A binder at this site on the antibiotic biosynthesis monooxygenase from Nitrososphaeria faced a mixed chemical problem: it had to cover greasy side chains along a helix while accommodating the charged and polar groups around them. The binder here was a nanobody (VHH). All structures and outcomes below came from a computational model, so they are plausible predictions that no experiment has checked.

Target sequence: MEKTNENSSFRVLATLEAKSESRQELMDFLVSLVIPARKEEGNISYDLYRSTQNPNEFLFDEVWRTKGDFDRHYDSLKSQNNRERVRGLLAKPLEINTYLRVTE

Starting nanobody: EVQLVESGGGLVQPGGSLRLSCAASGGSIGGYLMGWFRQAPGKEREFVAAIQSGFGARAYADSVKGRFTISADNSKNTAYLQMNSLKPEDTAVYYCAKDNRYGRTDWGQGTLVTVSS

Predicted starting complex, target first:
């Protein structure tokens, strides 16, 4: 993996909305991802939130050294058959938005 | 600095039970994600269980679901792993983990669990 001296952190906001009957199952699964993800190379932070306005909505706020580090993380989740499990728990498709830091 | 000390490991026969404890000092476990991991000889450290008691969230590796139960007692600043129906493949050093506010994880020194006849 190649680093640059100008490496901006790569931020990912992933929003997941559970079916009401699956809220707890989704939250339990998402919690299981946190500590392992923080051990992955290139992870700077990996935090899980639940919405104060919609109890079925969860947010991962992830920061990675590079897009490639995030891509490797995301690919590993697919290879663990997690994508099918999560898709069954969601009320709507997973939403992933990515950002580069503009301010320090 | 948070210090985590695991205890409760030992030798047990297949089908037996053990309860592991993870006592924390130098910081509270309340409001934080606590976890148990294990590492068998020659293998990578793998996820076993996690708890975030403030949200009632508990997660388990598929290999231990139905047999292991994670819990926490915030008043004793201690997390627990109740291990039932133990199998030889559960033999490993078990590590307690605590996440912190900056995305880093604190680890204990580990406690050995051996499941053998």
């Amino acid at each position: 993996m190649e680093k640059t001296n100008e490496n901006s952190s790569f931020r990912v906001l992933a929003t997941l909305e559970a079916k009401s009957e699956s809220r707890q199952e989704l939250m339990d699964f998402l919690v299981s991802l946190v500590i392992p993800a923080r051990k992955e190379e290139g992870n700077i932070s990996y935090d899980l939130y639940r919405s104060t306005q919609n109890p079925n909505e969860f947010l991962f706020d992830e920061v990675w050294r590079t897009k490639g580090d995030f891509d490797r993380h995301y690919d590993s989740l697919k290879s663990q058959n997690n994508r099918e499990r999560v898709r069954g728990l969601l009320a709507k498709p997973l939403e992933i938005n990515t950002y580069l830091r503009v301010t320090e | 600095e948070v210090q985590l000390v695991e205890s409760g490991g030992g030798l047990v026969q297949p089908g037996g039970s053990l309860r592991l404890s993870c006592a924390a000092s130098g910081g509270s476990i309340g409001g934080y994600l606590m976890g148990w991991f294990r590492q068998a000889p020659g293998k990578e450290r793998e996820f076993v269980a996690a708890i975030q008691s403030g949200f009632g969230a508990r997660a388990y590796a598929d290999s231990v679901k139905g047999r292991f139960t994670i819990s926490a007692d915030n008043s004793k600043n201690t997390a627990y792993l109740q291990m039932n129906s133990l199998k030889p493949e559960d033999t490993a050093v078990y590590y307690c983990a605590k996440d912190n506010r900056y995305g880093r994880t604190d680890w204990g020194q580990g406690t050995l669990v051996t499941v053998s006849s």

Residues are numbered sequentially along each chain, not by an antibody scheme. At the start, the binder's Leu33, Phe37 and Phe47 covered the target helix around Ile35, while CDR2 lay along its preceding turns. Binder Asp99 formed a salt bridge with target Arg38, and binder Trp107 rested against target Lys39. Each candidate was made from the running best, initially this design.

## Candidate 1: A59S

Ala59, in the binder's CDR2, sat against target Ser32. With serine in its place, predicted affinity fell. No reliable binding pose emerged, perhaps because the added hydroxyl crowded the helix.

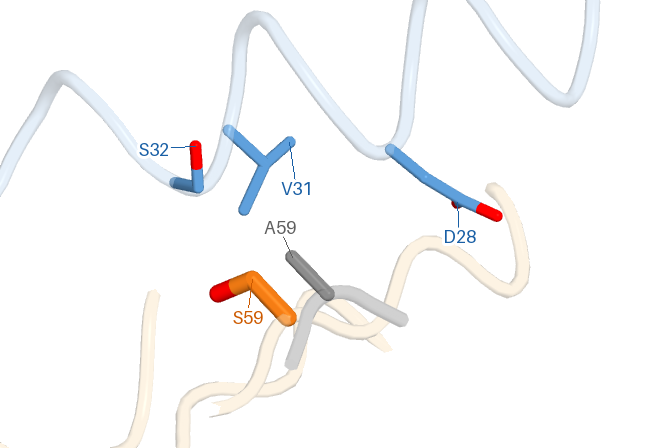
A59S beside target Asp28, Val31 and Ser32, with the old side chain gray, the new one orange and target residues blue. Dashes in these pictures mark polar contacts in a single prediction; only those that persist from model to model count as bonds in the text.

## Candidate 2: A57L

Nearby, binder Ala57 touched target Val31. Mutation to leucine was predicted to impair binding severely, and the binder's placement became uncertain. Although leucine suits a hydrophobic neighbour, it probably needed more room than was available.

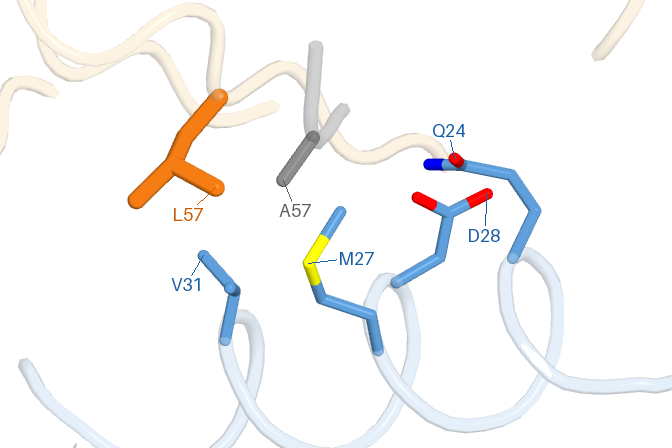
A57L with target Gln24, Met27, Asp28 and Val31.

## Candidate 3: F55M

Methionine replaced CDR2's Phe55, whose ring lay against target Met27 and Arg50. The predicted effect was negative, with no dependable pose. A flexible chain may have been a poor substitute for a flat aromatic face.

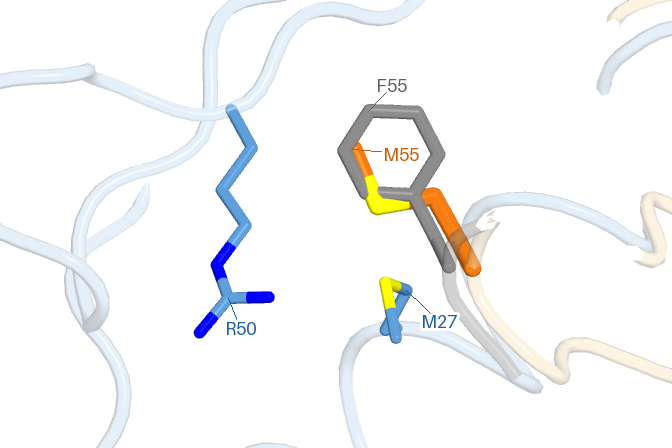
F55M with target Met27 and Arg50.

## Candidate 4: G103E

Gly103 in CDR3, which only grazed target Arg38, became glutamate. This mutation was expected to reduce affinity. The complex was too uncertain to show a salt bridge, and the long side chain may not have fitted despite its complementary charge.

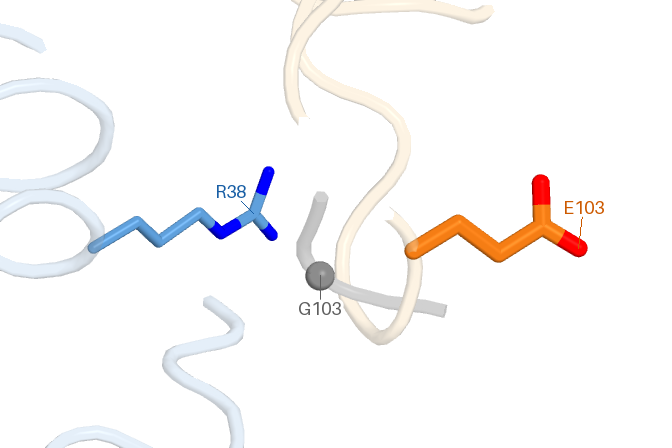
G103E laid onto the earlier design's pose, near target Arg38.

## Candidate 5: G35R

Arginine was substituted for CDR1's Gly35, which had marginal contact with target Ile35. Predicted affinity fell sharply, and the model could not settle on a pose. A bulky cation was probably hard to accommodate beside this hydrophobic patch.

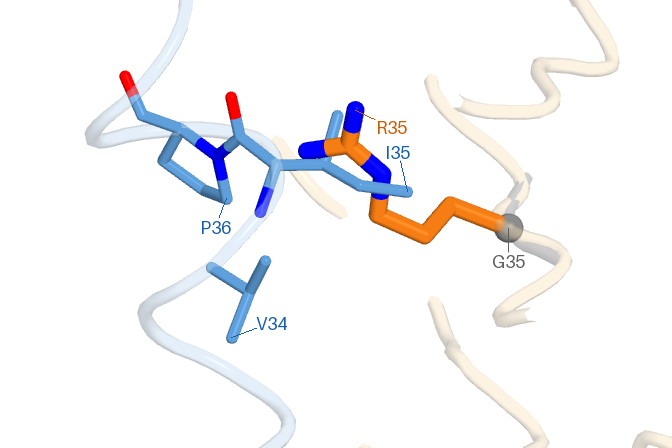
G35R overlaid on the earlier pose, with target Val34, Ile35 and Pro36.

## Candidate 6: T105V

Thr105 in CDR3 had no consistent contact with the target. Changing it to valine was predicted to improve binding, and this candidate became the running best. Val105 nestled against target Ile35 and Arg38. Valine keeps threonine's branched shape but trades the hydroxyl for a methyl, which likely suited the isoleucine and the hydrocarbon stem of the arginine.

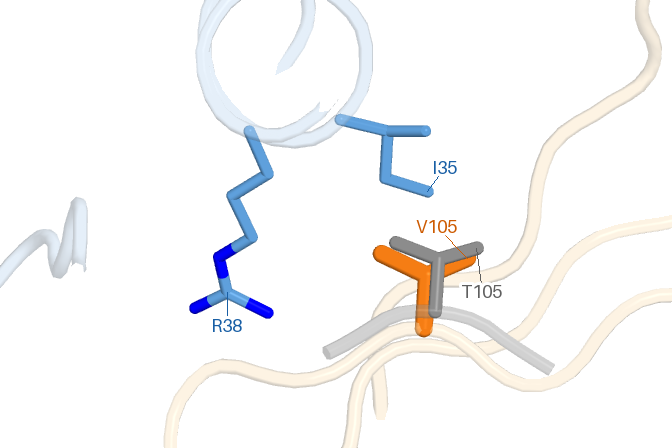
T105V with target Ile35 and Arg38.

## Candidate 7: A57K

With T105V carried forward, binder Ala57 contacted target Met27 as well as Val31. Lysine here was expected to reduce affinity greatly. No credible pose remained, plausibly because a long, charged chain had entered a tight, nonpolar space.

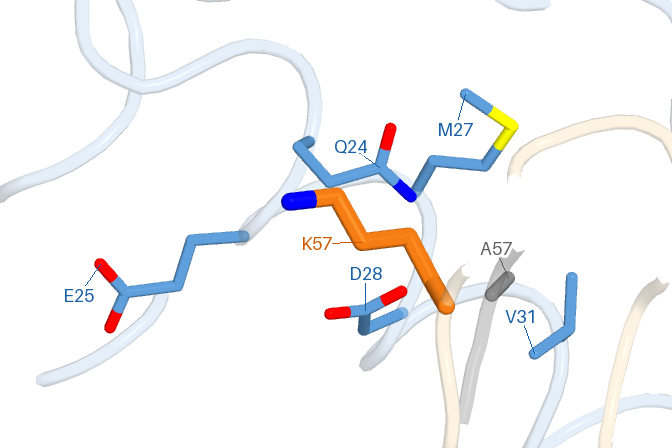
A57K overlaid on the earlier pose, near target Met27, Asp28 and Val31.

## Candidate 8: A57P

The same alanine, against target Met27 and Val31, was changed to proline. The predicted effect was strongly negative, leaving the interface unresolved. Proline is nonpolar, but it restricts the backbone and removes an amide hydrogen, so it may have distorted CDR2.

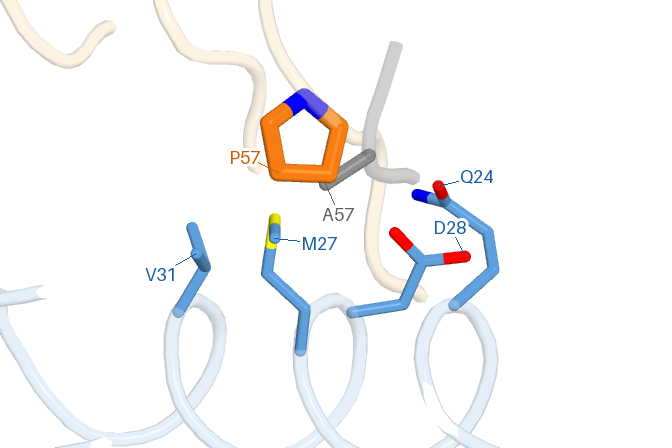
A57P with target Gln24, Met27, Asp28 and Val31.

## Candidate 9: F55Y

This mutation added a hydroxyl to binder Phe55, the ring contacting target Met27 and Arg50. Predicted affinity fell steeply. Without a trustworthy pose, the contacts could not explain why so small an addition cost so much.

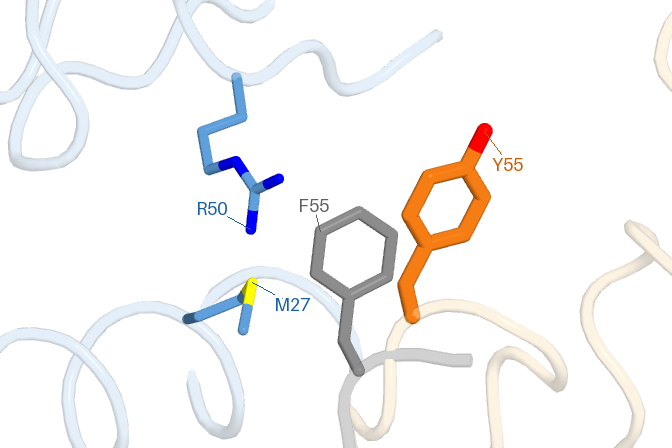
F55Y beside target Met27 and Arg50.

## Candidate 10: A59T

Threonine took the place of binder Ala59, next to target Ser32. It was predicted to impair binding greatly, and the nanobody could not be placed reliably. As with serine, crowding was a likely cause, here compounded by a branch near the backbone.

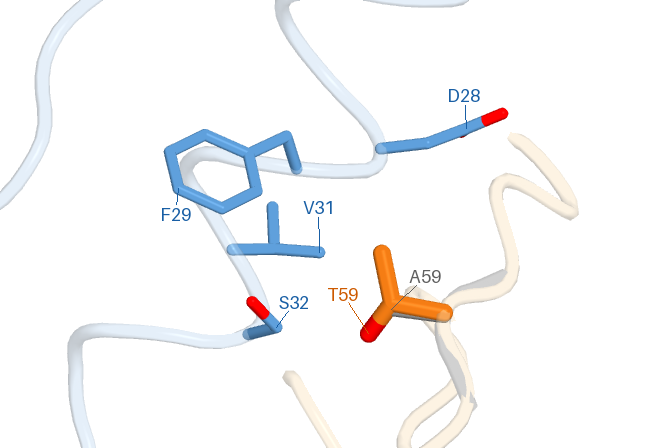
A59T laid onto the earlier pose, with target Asp28, Phe29, Val31 and Ser32.

## Candidate 11: L33W

Leu33 in CDR1 lay on target Val34 and Ile35. Tryptophan at this position had a large negative predicted effect and gave no clear pose. Its broad, rigid rings probably could not follow the surface that leucine had fitted.

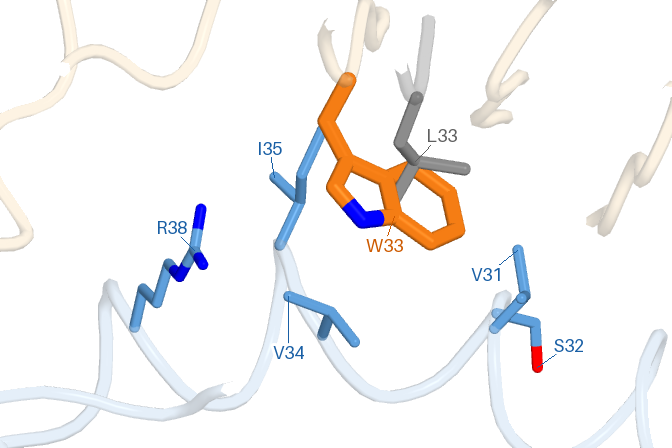
L33W near target Val31, Val34, Ile35 and Arg38.

## Candidate 12: A59Y

Binder Ala59, still against target Ser32, became tyrosine. Predicted affinity fell a long way, and the binding arrangement was uncertain. An aromatic ring presumably far exceeded the space between CDR2 and the helix.

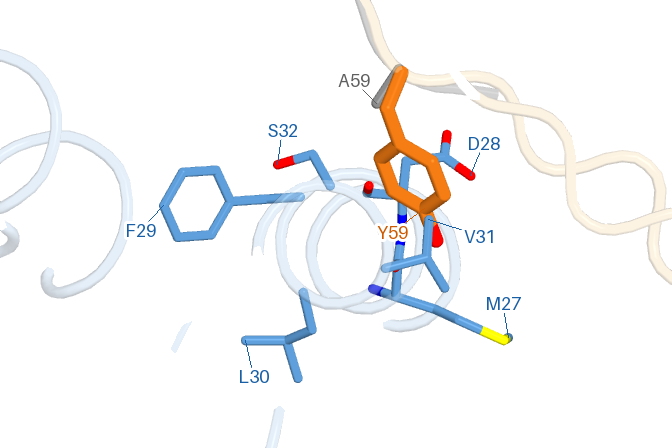
A59Y overlaid on the earlier pose, along target Met27 through Ser32.

## Candidate 13: G56R

Gly56 in CDR2 lightly brushed target Gln24 and Asp28. Arginine there was expected to reduce affinity substantially. No convincing pose formed, possibly because the loop relied on a backbone turn that glycine adopts more easily than other residues.

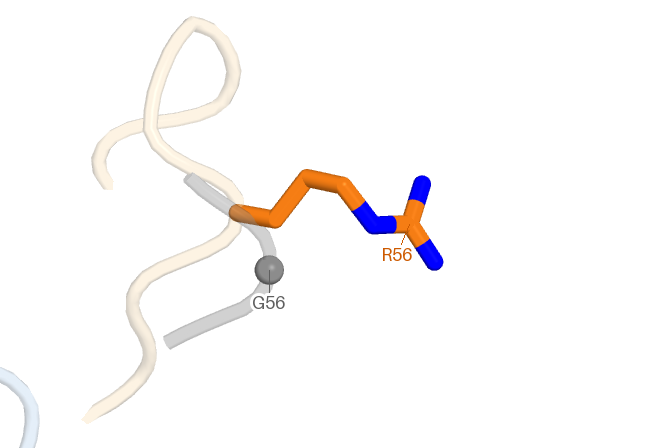
G56R, with no target residue close enough to be drawn.

## Candidate 14: L33Y

Tyrosine replaced binder Leu33 at its contact with target Val34 and Ile35. The mutation was predicted to impair binding markedly, and the complex was poorly defined. Together with tryptophan, this suggested that large aromatics fitted the patch less well than a compact aliphatic chain.

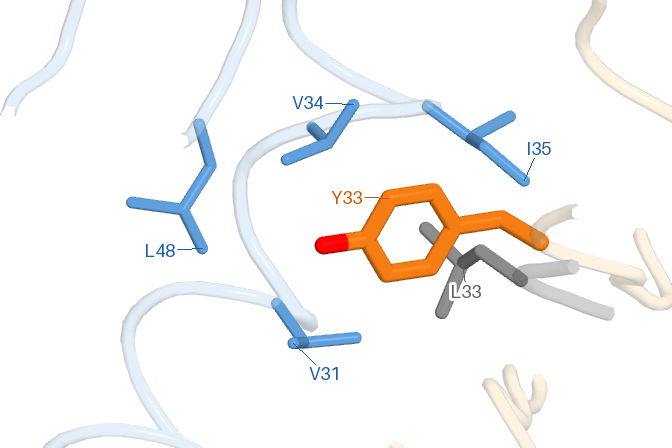
L33Y with target Val31, Val34, Ile35 and Leu48.

## Candidate 15: A59G

This mutation removed the methyl with which binder Ala59 touched target Ser32. Predicted affinity rose, and A59G joined T105V in the running best. Gly59 only skimmed target Asp28, Val31 and Ser32. Elsewhere, binder Arg45 was no longer close to the like-charged target Lys39. Since serine, threonine and tyrosine had all fared worse than alanine, relief of crowding seemed the likeliest reason for the gain.

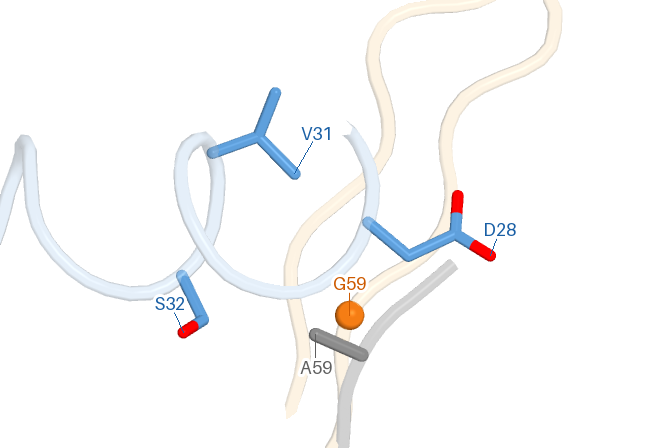
A59G with target Asp28, Val31 and Ser32.

## Candidate 16: G103S

Binder Gly103 now made glancing contact with target Arg38, Ile44, Ser45 and Asp47. Serine was expected to enhance affinity, and the running best acquired G103S. Ser103 rested against target Arg38 and Ser45 and formed hydrogen bonds to Asp47 and the backbone of Tyr46. A short polar side chain apparently fitted against this strand, whereas glutamate may have been too long or repelled by Asp47. The gain came even though binder Arg45 again approached target Lys39.

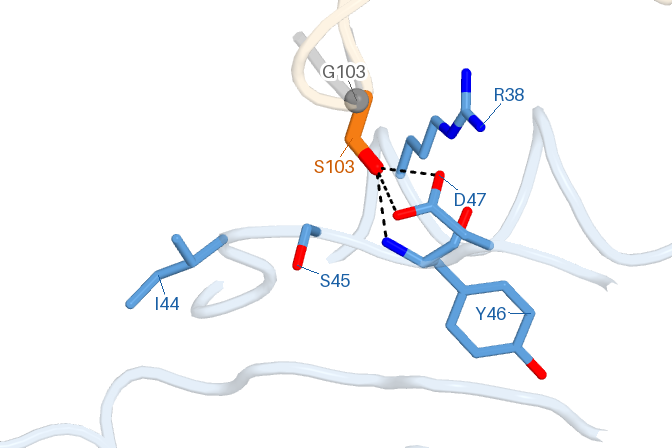
G103S with target Arg38, Ile44, Ser45, Tyr46 and Asp47.

## Candidate 17: A57S

Serine replaced binder Ala57, the neighbour of target Met27 and Val31. The predicted effect was negative. Ser57 kept those contacts and even added a hydrogen bond to target Asp28. That bond may not have repaid the cost of stripping water from a hydroxyl in greasy surroundings.

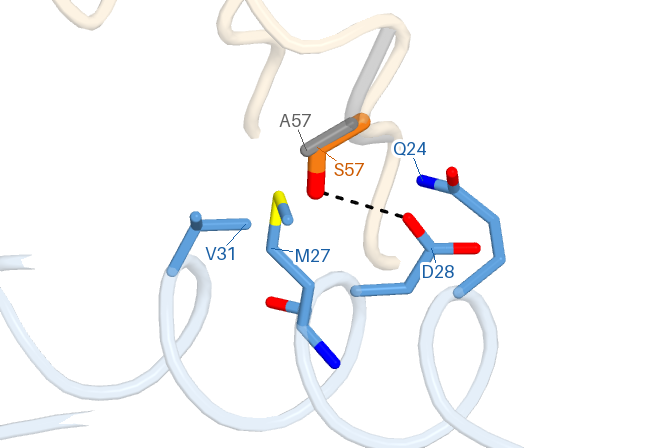
A57S with target Gln24, Met27, Asp28 and Val31.

## Candidate 18: R58G

Arg58 in CDR2 hydrogen-bonded through its backbone to target Asp28. On mutation to glycine, predicted affinity fell heavily and no secure pose was found. Glycine has the same backbone groups, but its flexibility may have left them poorly positioned.

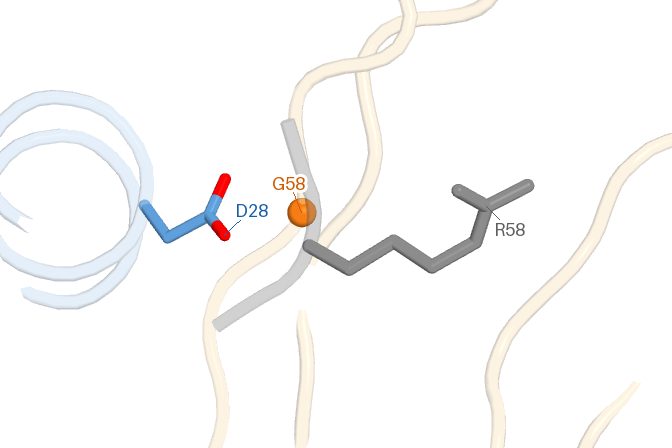
R58G beside target Asp28.

## Candidate 19: Q52I

Gln52 in CDR2, in faint contact with target Val31, became isoleucine. This was expected to reduce affinity drastically. The pose was indeterminate, and the faint original contact did not account for the loss, though a branched side chain might have disturbed the loop.

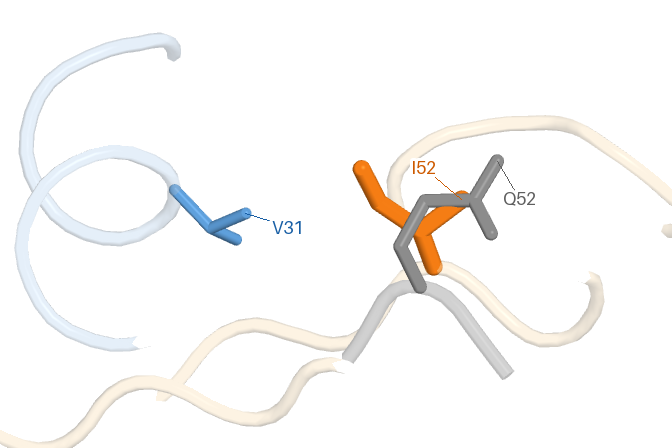
Q52I beside target Val31.

## The resulting design and what the target favored

The best design overall was A59G/G103S/T105V, with predicted binding far better than that of the start.

Final sequence: EVQLVESGGGLVQPGGSLRLSCAASGGSIGGYLMGWFRQAPGKEREFVAAIQSGFGARGYADSVKGRFTISADNSKNTAYLQMNSLKPEDTAVYYCAKDNRYSRVDWGQGTLVTVSS

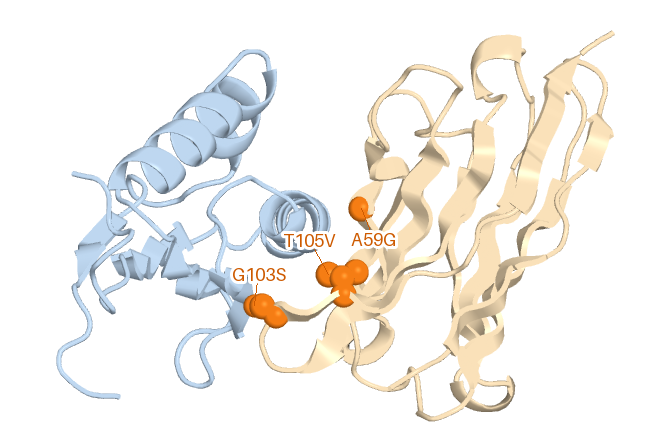
The whole final complex, with the target pale blue, the binder pale orange and the side chains changed by A59G/G103S/T105V as orange spheres.

The predictions favored a hydrophobic cover over the target helix around Val34, Ile35 and Pro36, supplied by binder Leu33, Phe37, Phe47, Val105 and Trp107. Aliphatic side chains were preferred at 33 and 105, while the framework aromatics were never varied. Beside this patch, a small hydrogen-bonding residue, Ser103, engaged the target strand, and the backbone of binder Arg104 bonded to target Arg38. The starting salt bridge from Asp99 was no longer among the contacts.

Along CDR2, the predictions favored phenylalanine at 55, against target Met27 and Arg50, and very small residues facing the helix: glycine at 56 and 59, and alanine at 57. Gly56 and Arg58 supplied backbone hydrogen bonds to target Gln24 and Asp28, respectively.

The predictions argued against long charged side chains at binder positions 35, 56, 57 and 103, large aromatics at 33, added bulk at 57 or 59, and a hydroxyl at 55 or 57. They also disfavored mutations likely to reshape CDR2, such as Q52I, A57P and R58G.